Edits to an antibody Fv directed at UPF0235 protein THC_0056

The target was UPF0235 protein THC_0056 from Thermodesulfobacteriota.

Target sequence: MLLKVKVKPSSGRDEILVFKEPDYMEISLRAKPENNEANLALCKFLARVFEKSVDAIKIIQGKTSKRKVLSIEGLTEAELKERFSR

Starting Fv, with heavy (HC) and light (LC) chains each numbered sequentially: VH: EVQLLESGGGVVQPGGSLRLSCAASGFTVGDNAVNWVRQAPGRGLEWVSAIGADPDSIYYADSVKGRFTISRDNSKNTLYLQMNSLRAEDTAVYYCAKITYWLDDDDELERTYYWGQGTLVTVSS VL: DIVMTQSPLSLPVTPGEPASISCRSSQSLVTSSGRSYLDWYLQKPGQSPQLLIYLASNRASGVPDRFSGSGSGTDFTLKISRVEAEDVGVYYCMQRYQVRLTFGQGTRLEIK

Predicted structure:
Amino acid sequence: MLLKVKVKPSSGRDEILVFKEPDYMEISLRAKPENNEANLALCKFLARVFEKSVDAIKIIQGKTSKRKVLSIEGLTEAELKERFSR
Amino acid sequence: EVQLLESGGGVVQPGGSLRLSCAASGFTVGDNAVNWVRQAPGRGLEWVSAIGADPDSIYYADSVKGRFTISRDNSKNTLYLQMNSLRAEDTAVYYCAKITYWLDDDDELERTYYWGQGTLVTVSS
Amino acid sequence: DIVMTQSPLSLPVTPGEPASISCRSSQSLVTSSGRSYLDWYLQKPGQSPQLLIYLASNRASGVPDRFSGSGSGTDFTLKISRVEAEDVGVYYCMQRYQVRLTFGQGTRLEIK
């Protein structure tokens, strides 16, 4: 699925701050959102959260932006709704 | 001003190969999703392939998978389509297209993509 | 794949009359913003496709206000309030909800 993500800086930990159905999240990362190290950290974090391989998560658009579009192979909107809508 | 210019089309025999090029200006190919879309004579539009910002974010239509390879050269701001094992049904005008998959609701309503003028590929014996 | 279905496929129109084109998707195209990721194109004879409407209802820059888009979710309509000779061509709906773009079959608008 395509997931739209807004990345925010964090002083403490990587976490999902907001989920808006079906396909939007705000995510805090300790790494700055505009560099390649932050992009890898984002994909590793989401791979752990979604229980997917890091290779299943690709940045389609917005590599140098805090606003990113991710393709996540094997993830469904129904799975996100079940896990994060509460 | 965003522009896309396709080249490399021509006439080729079945089983032959061609490489199409798409020279881009006004945006960075490496930061955007860029697509190949084709149109057979007298037919509708058919999506062929896409490459996203990540180099391995690559997608193909089932009809071309295993025969076509999409790539780009960021230093030349150019998208490529390597077409191998060409068939008569691959005869089409091939368009390069920039596609935007997300608009911010708080931002202006931007135009989301641009199309080149196309390049003709003819596969015939 | 998201299947896009257009009707009619052929649309002969007298100049000055309205025209209406329907597009239906096999699944919802609504995103978290409440917008539907459905665009309309016009391909004039001998030209590449040109964007008319994006996000179901927004006119692209330079598109006359006689063109309007409506609908949400799975059912969409393109309307031309008064058809002009320059409107001749093939109209396509397209979804960009997924990476794999899919198009309607096209509606050929002709002056009769």

All structures and changes in binding described here came from computation, not from measurement.

The first variant, HC p.Ala53Thr with HC p.Asp54Glu, was predicted to impair binding severely. HC Ala53 had formed backbone hydrogen bonds with target Ile59 and Ile60, and threonine lost the link to Ile60. The longer glutamate still lay against target Ile59 but gave up the aspartate's hydrogen bonds to it and its salt bridge to target Lys63. Larger side chains probably disturbed this close backbone pairing.

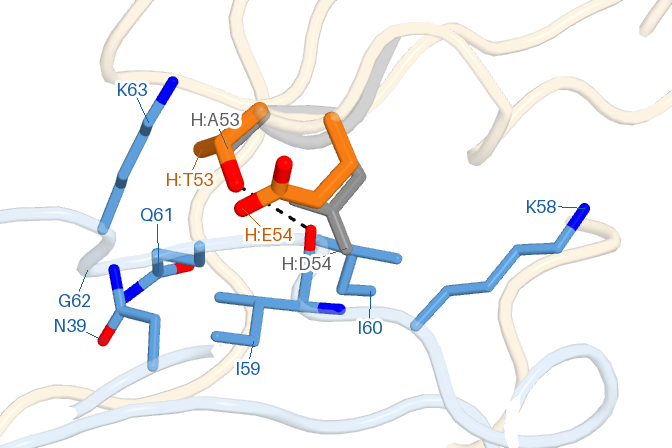
HC p.Ala53Thr and HC p.Asp54Glu are shown near target Ile59, Ile60 and Lys63, with old side chains gray, new ones orange and target residues blue. Throughout, dashed lines are the polar contacts of just the one model drawn; the discussion ignores those that don't recur across predictions.

Combining HC p.Asp56Ser with LC p.Val30Leu left predicted binding about the same, and the starting Fv remained the working design. Serine replaced the salt bridge to target Lys58 with a hydrogen bond, while either LC residue only grazed target Pro22. HC Asp54 also lost its salt bridge to target Lys63, so neither charge pair appeared indispensable.

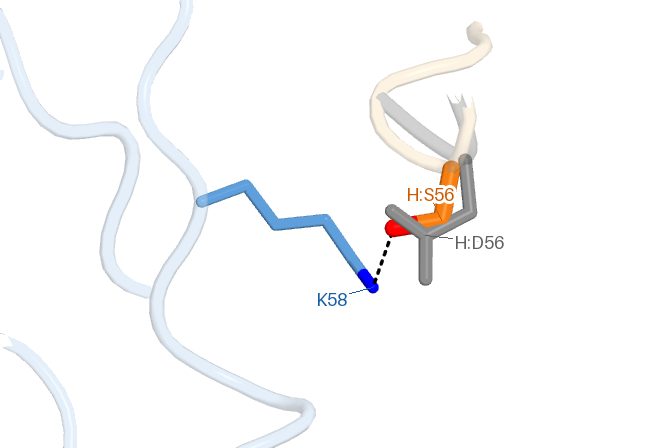
HC p.Asp56Ser is shown beside target Lys58.

The predicted effect of HC p.Ser57Asp with LC p.Gln98Leu was strongly negative. Aspartate kept the serine's contact with target Lys58 and added a hydrogen bond to target Ser71, but HC Tyr59 came away from target Ile60. LC position 98 stayed peripheral. The lost packing may have mattered, although the contacts, which included gains at HC Asp31, did not explain so large a decline.

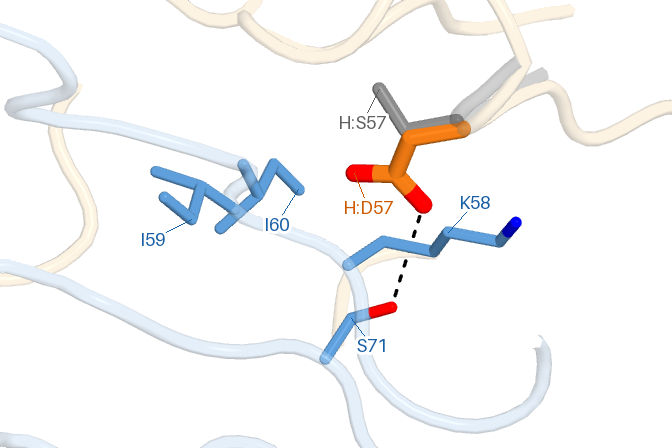
HC p.Ser57Asp is shown with target Lys58, Ile60 and Ser71.

A variant carrying HC p.Asp56Tyr and HC p.Ile99Leu was expected to be a weaker binder. Tyrosine scarcely reached target Lys58, the aspartate's salt-bridge partner, and leucine only brushed target Gln61. HC Asp54 again lost its salt bridge to target Lys63. Unlike the earlier serine, tyrosine offered Lys58 no substitute hydrogen bond, which may account for the difference.

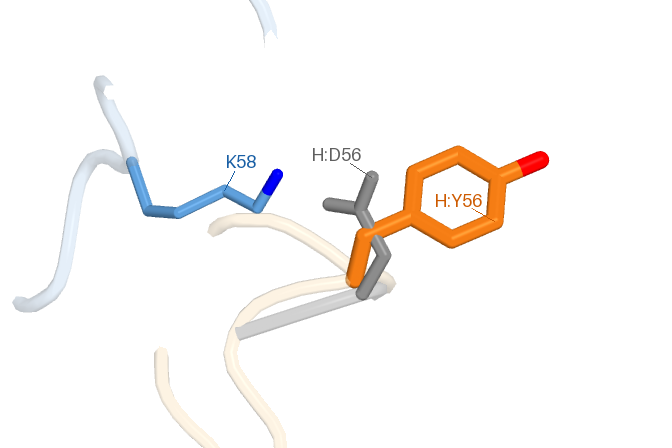
HC p.Asp56Tyr is drawn next to target Lys58.

Together, LC p.Thr31Ala and LC p.Arg96Pro were predicted to improve binding, and both entered the working design. LC position 31 remained at the fringe of target Lys4, Pro22 and Asp23, and LC position 96 had no lasting target contact before or after. The gains appeared instead at HC Asp31, which settled against target Gly62 and added hydrogen bonds to the backbone of Gly62 and Lys63. An indirect effect on loop shape was plausible, but could not be assigned to either edit.

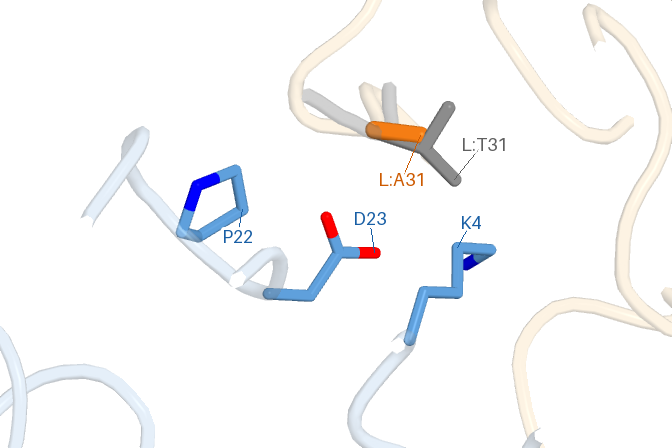
LC p.Thr31Ala is shown near target Lys4, Pro22 and Asp23.

The combination of HC p.Ala53Gln, HC p.Asp56Gln, HC p.Trp102Gln and HC p.Asp105Tyr was predicted to diminish binding sharply. HC Trp102 had nestled among target Lys4, Val5, Tyr24, Arg67, Lys68 and Val69, whereas glutamine merely skimmed Lys4. A broad indole can cover both nonpolar residues and the aliphatic stems of basic ones, so its removal was a likely contributor. However, HC Gln53 also lost backbone pairing with target Ile59, and HC Gln56 lost the salt bridge to target Lys58. HC position 105 remained unengaged.

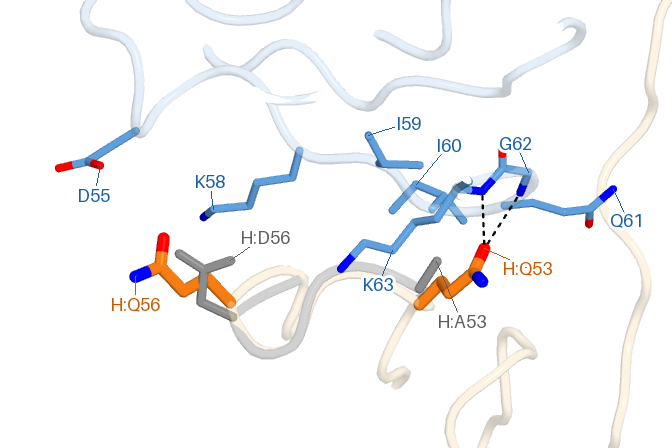
HC p.Ala53Gln and HC p.Asp56Gln are shown along target Lys58 to Lys63.

For HC p.Asp31Trp with LC p.Ala31Ile, the predicted effect was negative. HC Asp31 had been hydrogen bonded to the target loop formed by Gly62, Lys63 and Thr64, while tryptophan simply rested on Thr64. A small carboxylate can accept bonds from backbone amides and a threonine hydroxyl, which an indole cannot. LC Ile31 stayed marginal, although neighboring LC Ser32 lost a hydrogen bond to target Asp23.

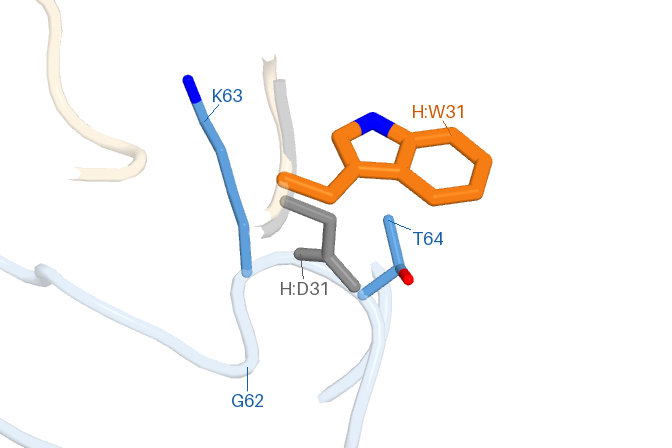
HC p.Asp31Trp is shown against target Gly62, Lys63 and Thr64.

Predicted binding was essentially unchanged by HC p.Asn32Asp, HC p.Thr100Asp, LC p.Ala31Thr and LC p.Tyr97Arg, which were not retained. At formerly marginal positions, HC Asp32 bonded to the backbone of target Gly62 and HC Asp100 to target Gln61. Arginine exchanged the tyrosine's hydrogen bond and packing with target Glu77 for a salt bridge, and LC Thr31 remained peripheral. HC Asp31 lost part of its hold on the target loop, perhaps offsetting these additions.

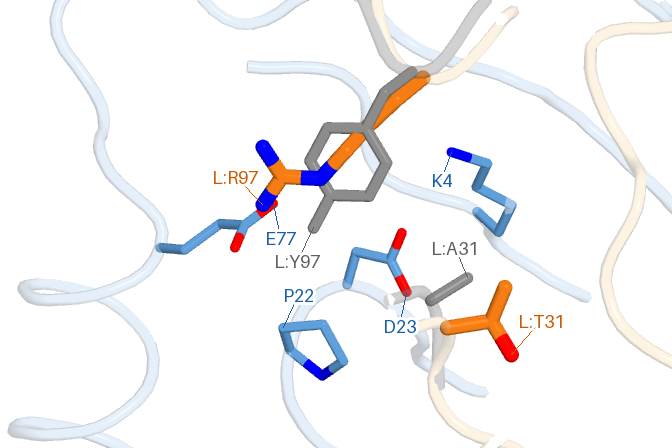
LC p.Tyr97Arg and LC p.Ala31Thr are drawn with target Lys4, Pro22, Asp23 and Glu77.

Introducing HC p.Asp31His, HC p.Asn32Val, HC p.Asp105Tyr and HC p.Asp106Tyr was predicted to impair binding. Histidine lost the aspartate's hydrogen bonds to target Gly62, Lys63 and Thr64, and HC Val32 and HC Tyr106 offered little or no contact. HC Tyr105 newly reached target Lys20 and Tyr24, but HC Trp102 withdrew from target Lys4, Val5 and Tyr24. The added aromatic contact apparently could not make up for the disruption of established ones.

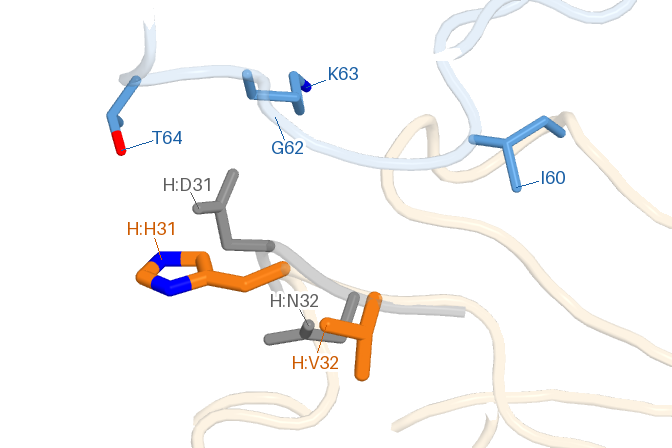
HC p.Asp31His and HC p.Asn32Val are shown near target Ile60, Gly62, Lys63 and Thr64.

With HC p.Thr100Tyr and HC p.Trp102Val, the Fv was expected to be a much weaker binder. Valine made only glancing contact with the patch that tryptophan had covered, and tyrosine engaged target Gln61 no more than threonine had. Adjacent HC Tyr101 also lost its packing against target Leu2 and Ile60. Both variants lacking HC Trp102 had thus fared very poorly, suggesting an anchoring role, although neither changed it alone.

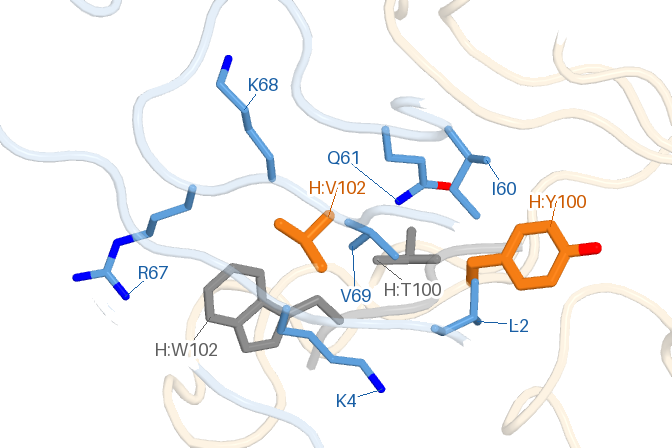
HC p.Trp102Val and HC p.Thr100Tyr are shown with target Lys4, Gln61, Arg67 and Val69.

The pair HC p.Ala33Ser and HC p.Tyr101Val was predicted to diminish binding. HC Tyr101 had covered target Leu2, Ile60 and Val69 and bonded through its backbone to target Gln61; the shorter valine maintained none of this. Serine lost the alanine's backbone hydrogen bond with target Ile60, and HC Asp31 shed some loop contacts. Either the uncovered hydrophobic surface or the broken backbone bonds could have been responsible.

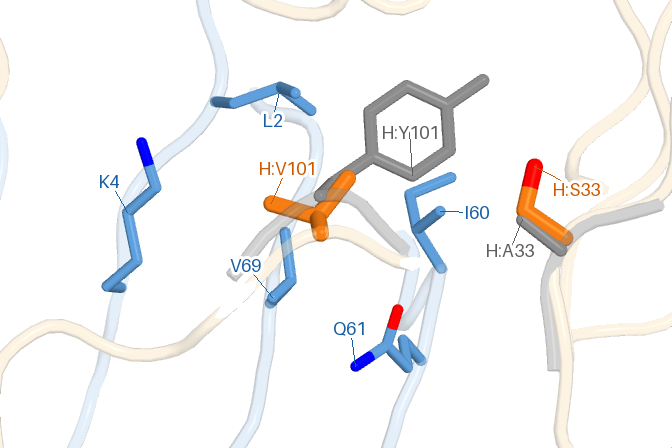
HC p.Tyr101Val and HC p.Ala33Ser are drawn beside target Leu2, Ile60, Gln61 and Val69.

HC p.Asp54Ser together with HC p.Tyr59Val had a negative predicted effect. Serine preserved backbone pairing with target Ile59 but not the aspartate's packing or its salt bridge to target Lys63. HC Tyr59 had both lain against target Ile60 and hydrogen bonded to target Ser71. Valine did neither, presumably for want of the ring's reach and its hydroxyl.

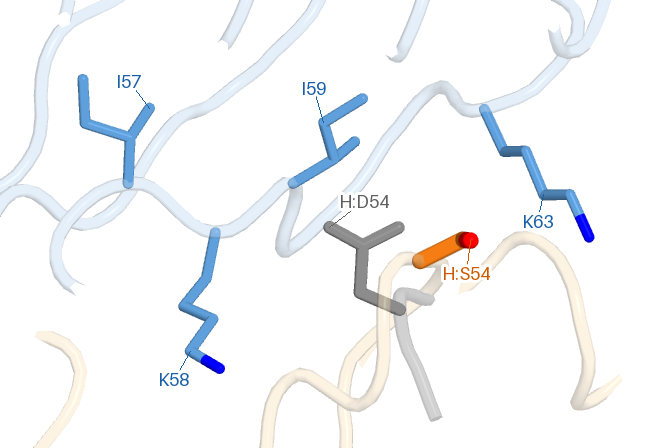
HC p.Asp54Ser is shown near target Lys58, Ile59 and Lys63.

When HC p.Asp54Ser was instead combined with HC p.Ile99Leu, HC p.Asp105Phe and HC p.Glu108Asp, a weaker binder was again expected. Serine kept its contacts with target Ile59, but the salt bridges from HC positions 54 and 56 to target Lys63 and Lys58 were absent. HC Phe105 gained contact with target Tyr24, while HC Tyr101 lifted off target Leu2 and Ile60. HC Leu99 and HC Asp108 had no persistent target partner. Losses in both HC loops may have contributed.

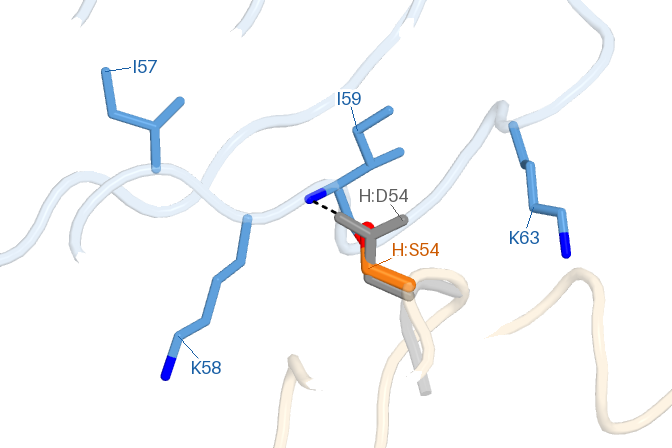
HC p.Asp54Ser is drawn with target Ile57, Lys58, Ile59 and Lys63.

The set HC p.Gly30Ser, HC p.Ser57Ala, LC p.Tyr97Lys and LC p.Val99Ile was predicted to boost binding and was carried into the working design. Lysine formed a salt bridge with target Glu77 in place of the tyrosine's hydrogen bond and packing. Isoleucine kept the valine's contact with target Ile60 but not Leu2, HC Ala57 stayed against target Lys58, and HC Ser30 just reached target Lys63. Elsewhere, LC Tyr37 gained hydrogen bonds to target Lys4 and Asp23, while LC Ser32 lost a bond to Asp23. Charge pairing with Glu77 may have helped, but the earlier arginine had paired likewise in a neutral variant, and no single edit could be credited.

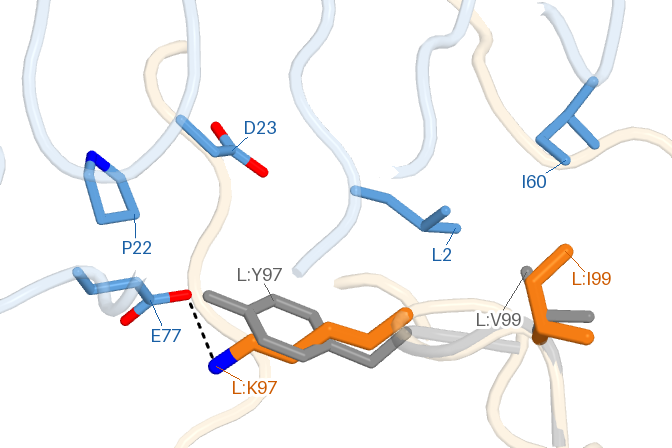
LC p.Tyr97Lys and LC p.Val99Ile are shown with target Leu2, Asp23, Ile60 and Glu77.

HC p.Thr100Asn with HC p.Tyr101Phe made no appreciable difference to predicted binding and was not adopted. Asparagine added a hydrogen bond to target Gln61. Phenylalanine lost contact with target Ile60 but retained target Leu2, Val69 and the backbone bond to Gln61. Set beside the valine variant, this suggested that the aromatic ring mattered more than its hydroxyl.

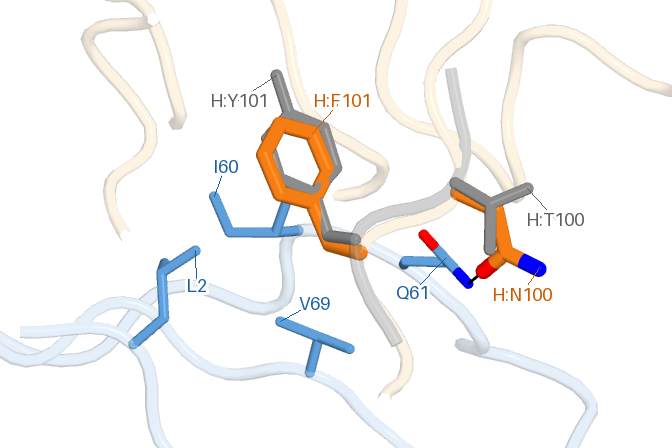
HC p.Tyr101Phe and HC p.Thr100Asn are shown near target Leu2, Ile60, Gln61 and Val69.

A variant with HC p.Gly52Gln and LC p.Tyr37Trp was predicted to impair binding greatly. It could not be placed reliably on the target, so its contacts were unknown. HC Gly52 had bordered target Ile59 and Ile60, where glutamine might crowd the backbone pairing. Tryptophan, bulkier and lacking a hydroxyl, might have broken the bonds from LC Tyr37 to target Lys4 and Asp23.

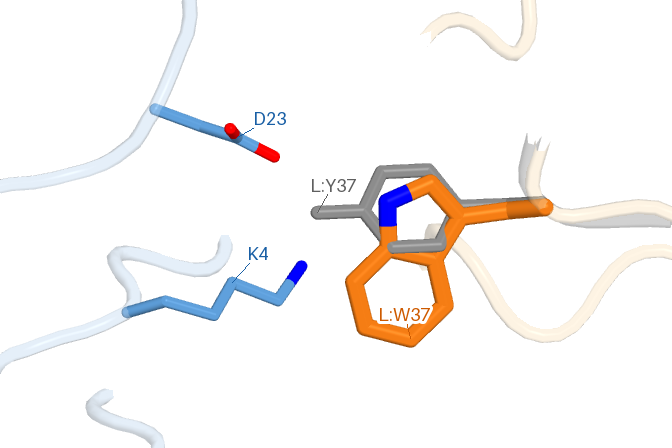
LC p.Tyr37Trp is shown near target Lys4 and Asp23, with the variant superimposed on the working design's pose.

The best design overall carried HC p.Gly30Ser, HC p.Ser57Ala, LC p.Thr31Ala, LC p.Arg96Pro, LC p.Tyr97Lys and LC p.Val99Ile. It was expected to be a much stronger binder than the starting Fv, and its interface was modelled with confidence.

Final sequence: VH: EVQLLESGGGVVQPGGSLRLSCAASGFTVSDNAVNWVRQAPGRGLEWVSAIGADPDAIYYADSVKGRFTISRDNSKNTLYLQMNSLRAEDTAVYYCAKITYWLDDDDELERTYYWGQGTLVTVSS VL: DIVMTQSPLSLPVTPGEPASISCRSSQSLVASSGRSYLDWYLQKPGQSPQLLIYLASNRASGVPDRFSGSGSGTDFTLKISRVEAEDVGVYYCMQPKQIRLTFGQGTRLEIK

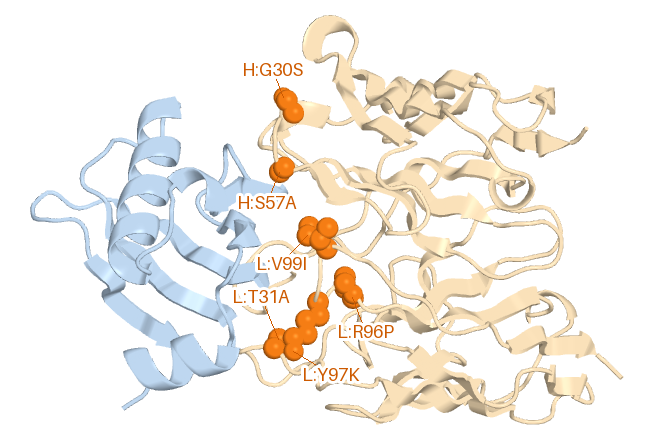
The whole final complex is shown with the target pale blue, the binder pale orange and side chains that differ from the start as orange spheres.

Overall, the predictions favored a binder that followed the target backbone from Ile59 to Thr64 and covered the neighboring strands with aromatic rings, although every preference was inferred from grouped edits. Small residues at HC positions 33, 52 and 53 suited the close approach, with aspartates at HC 31 and 54 and an acidic or small polar partner for target Lys58 at HC 56. Packing rested on tryptophan at HC 102, tyrosine or phenylalanine at HC 101 and tyrosine at HC 59. The favored light chain presented Tyr37 to target Lys4 and Asp23, Lys97 to target Glu77 and Ile99 to target Ile60. The predictions disfavored adding bulk beside the paired backbone, placing rings at HC 31, shrinking the central aromatics, and gaining peripheral contacts at their expense.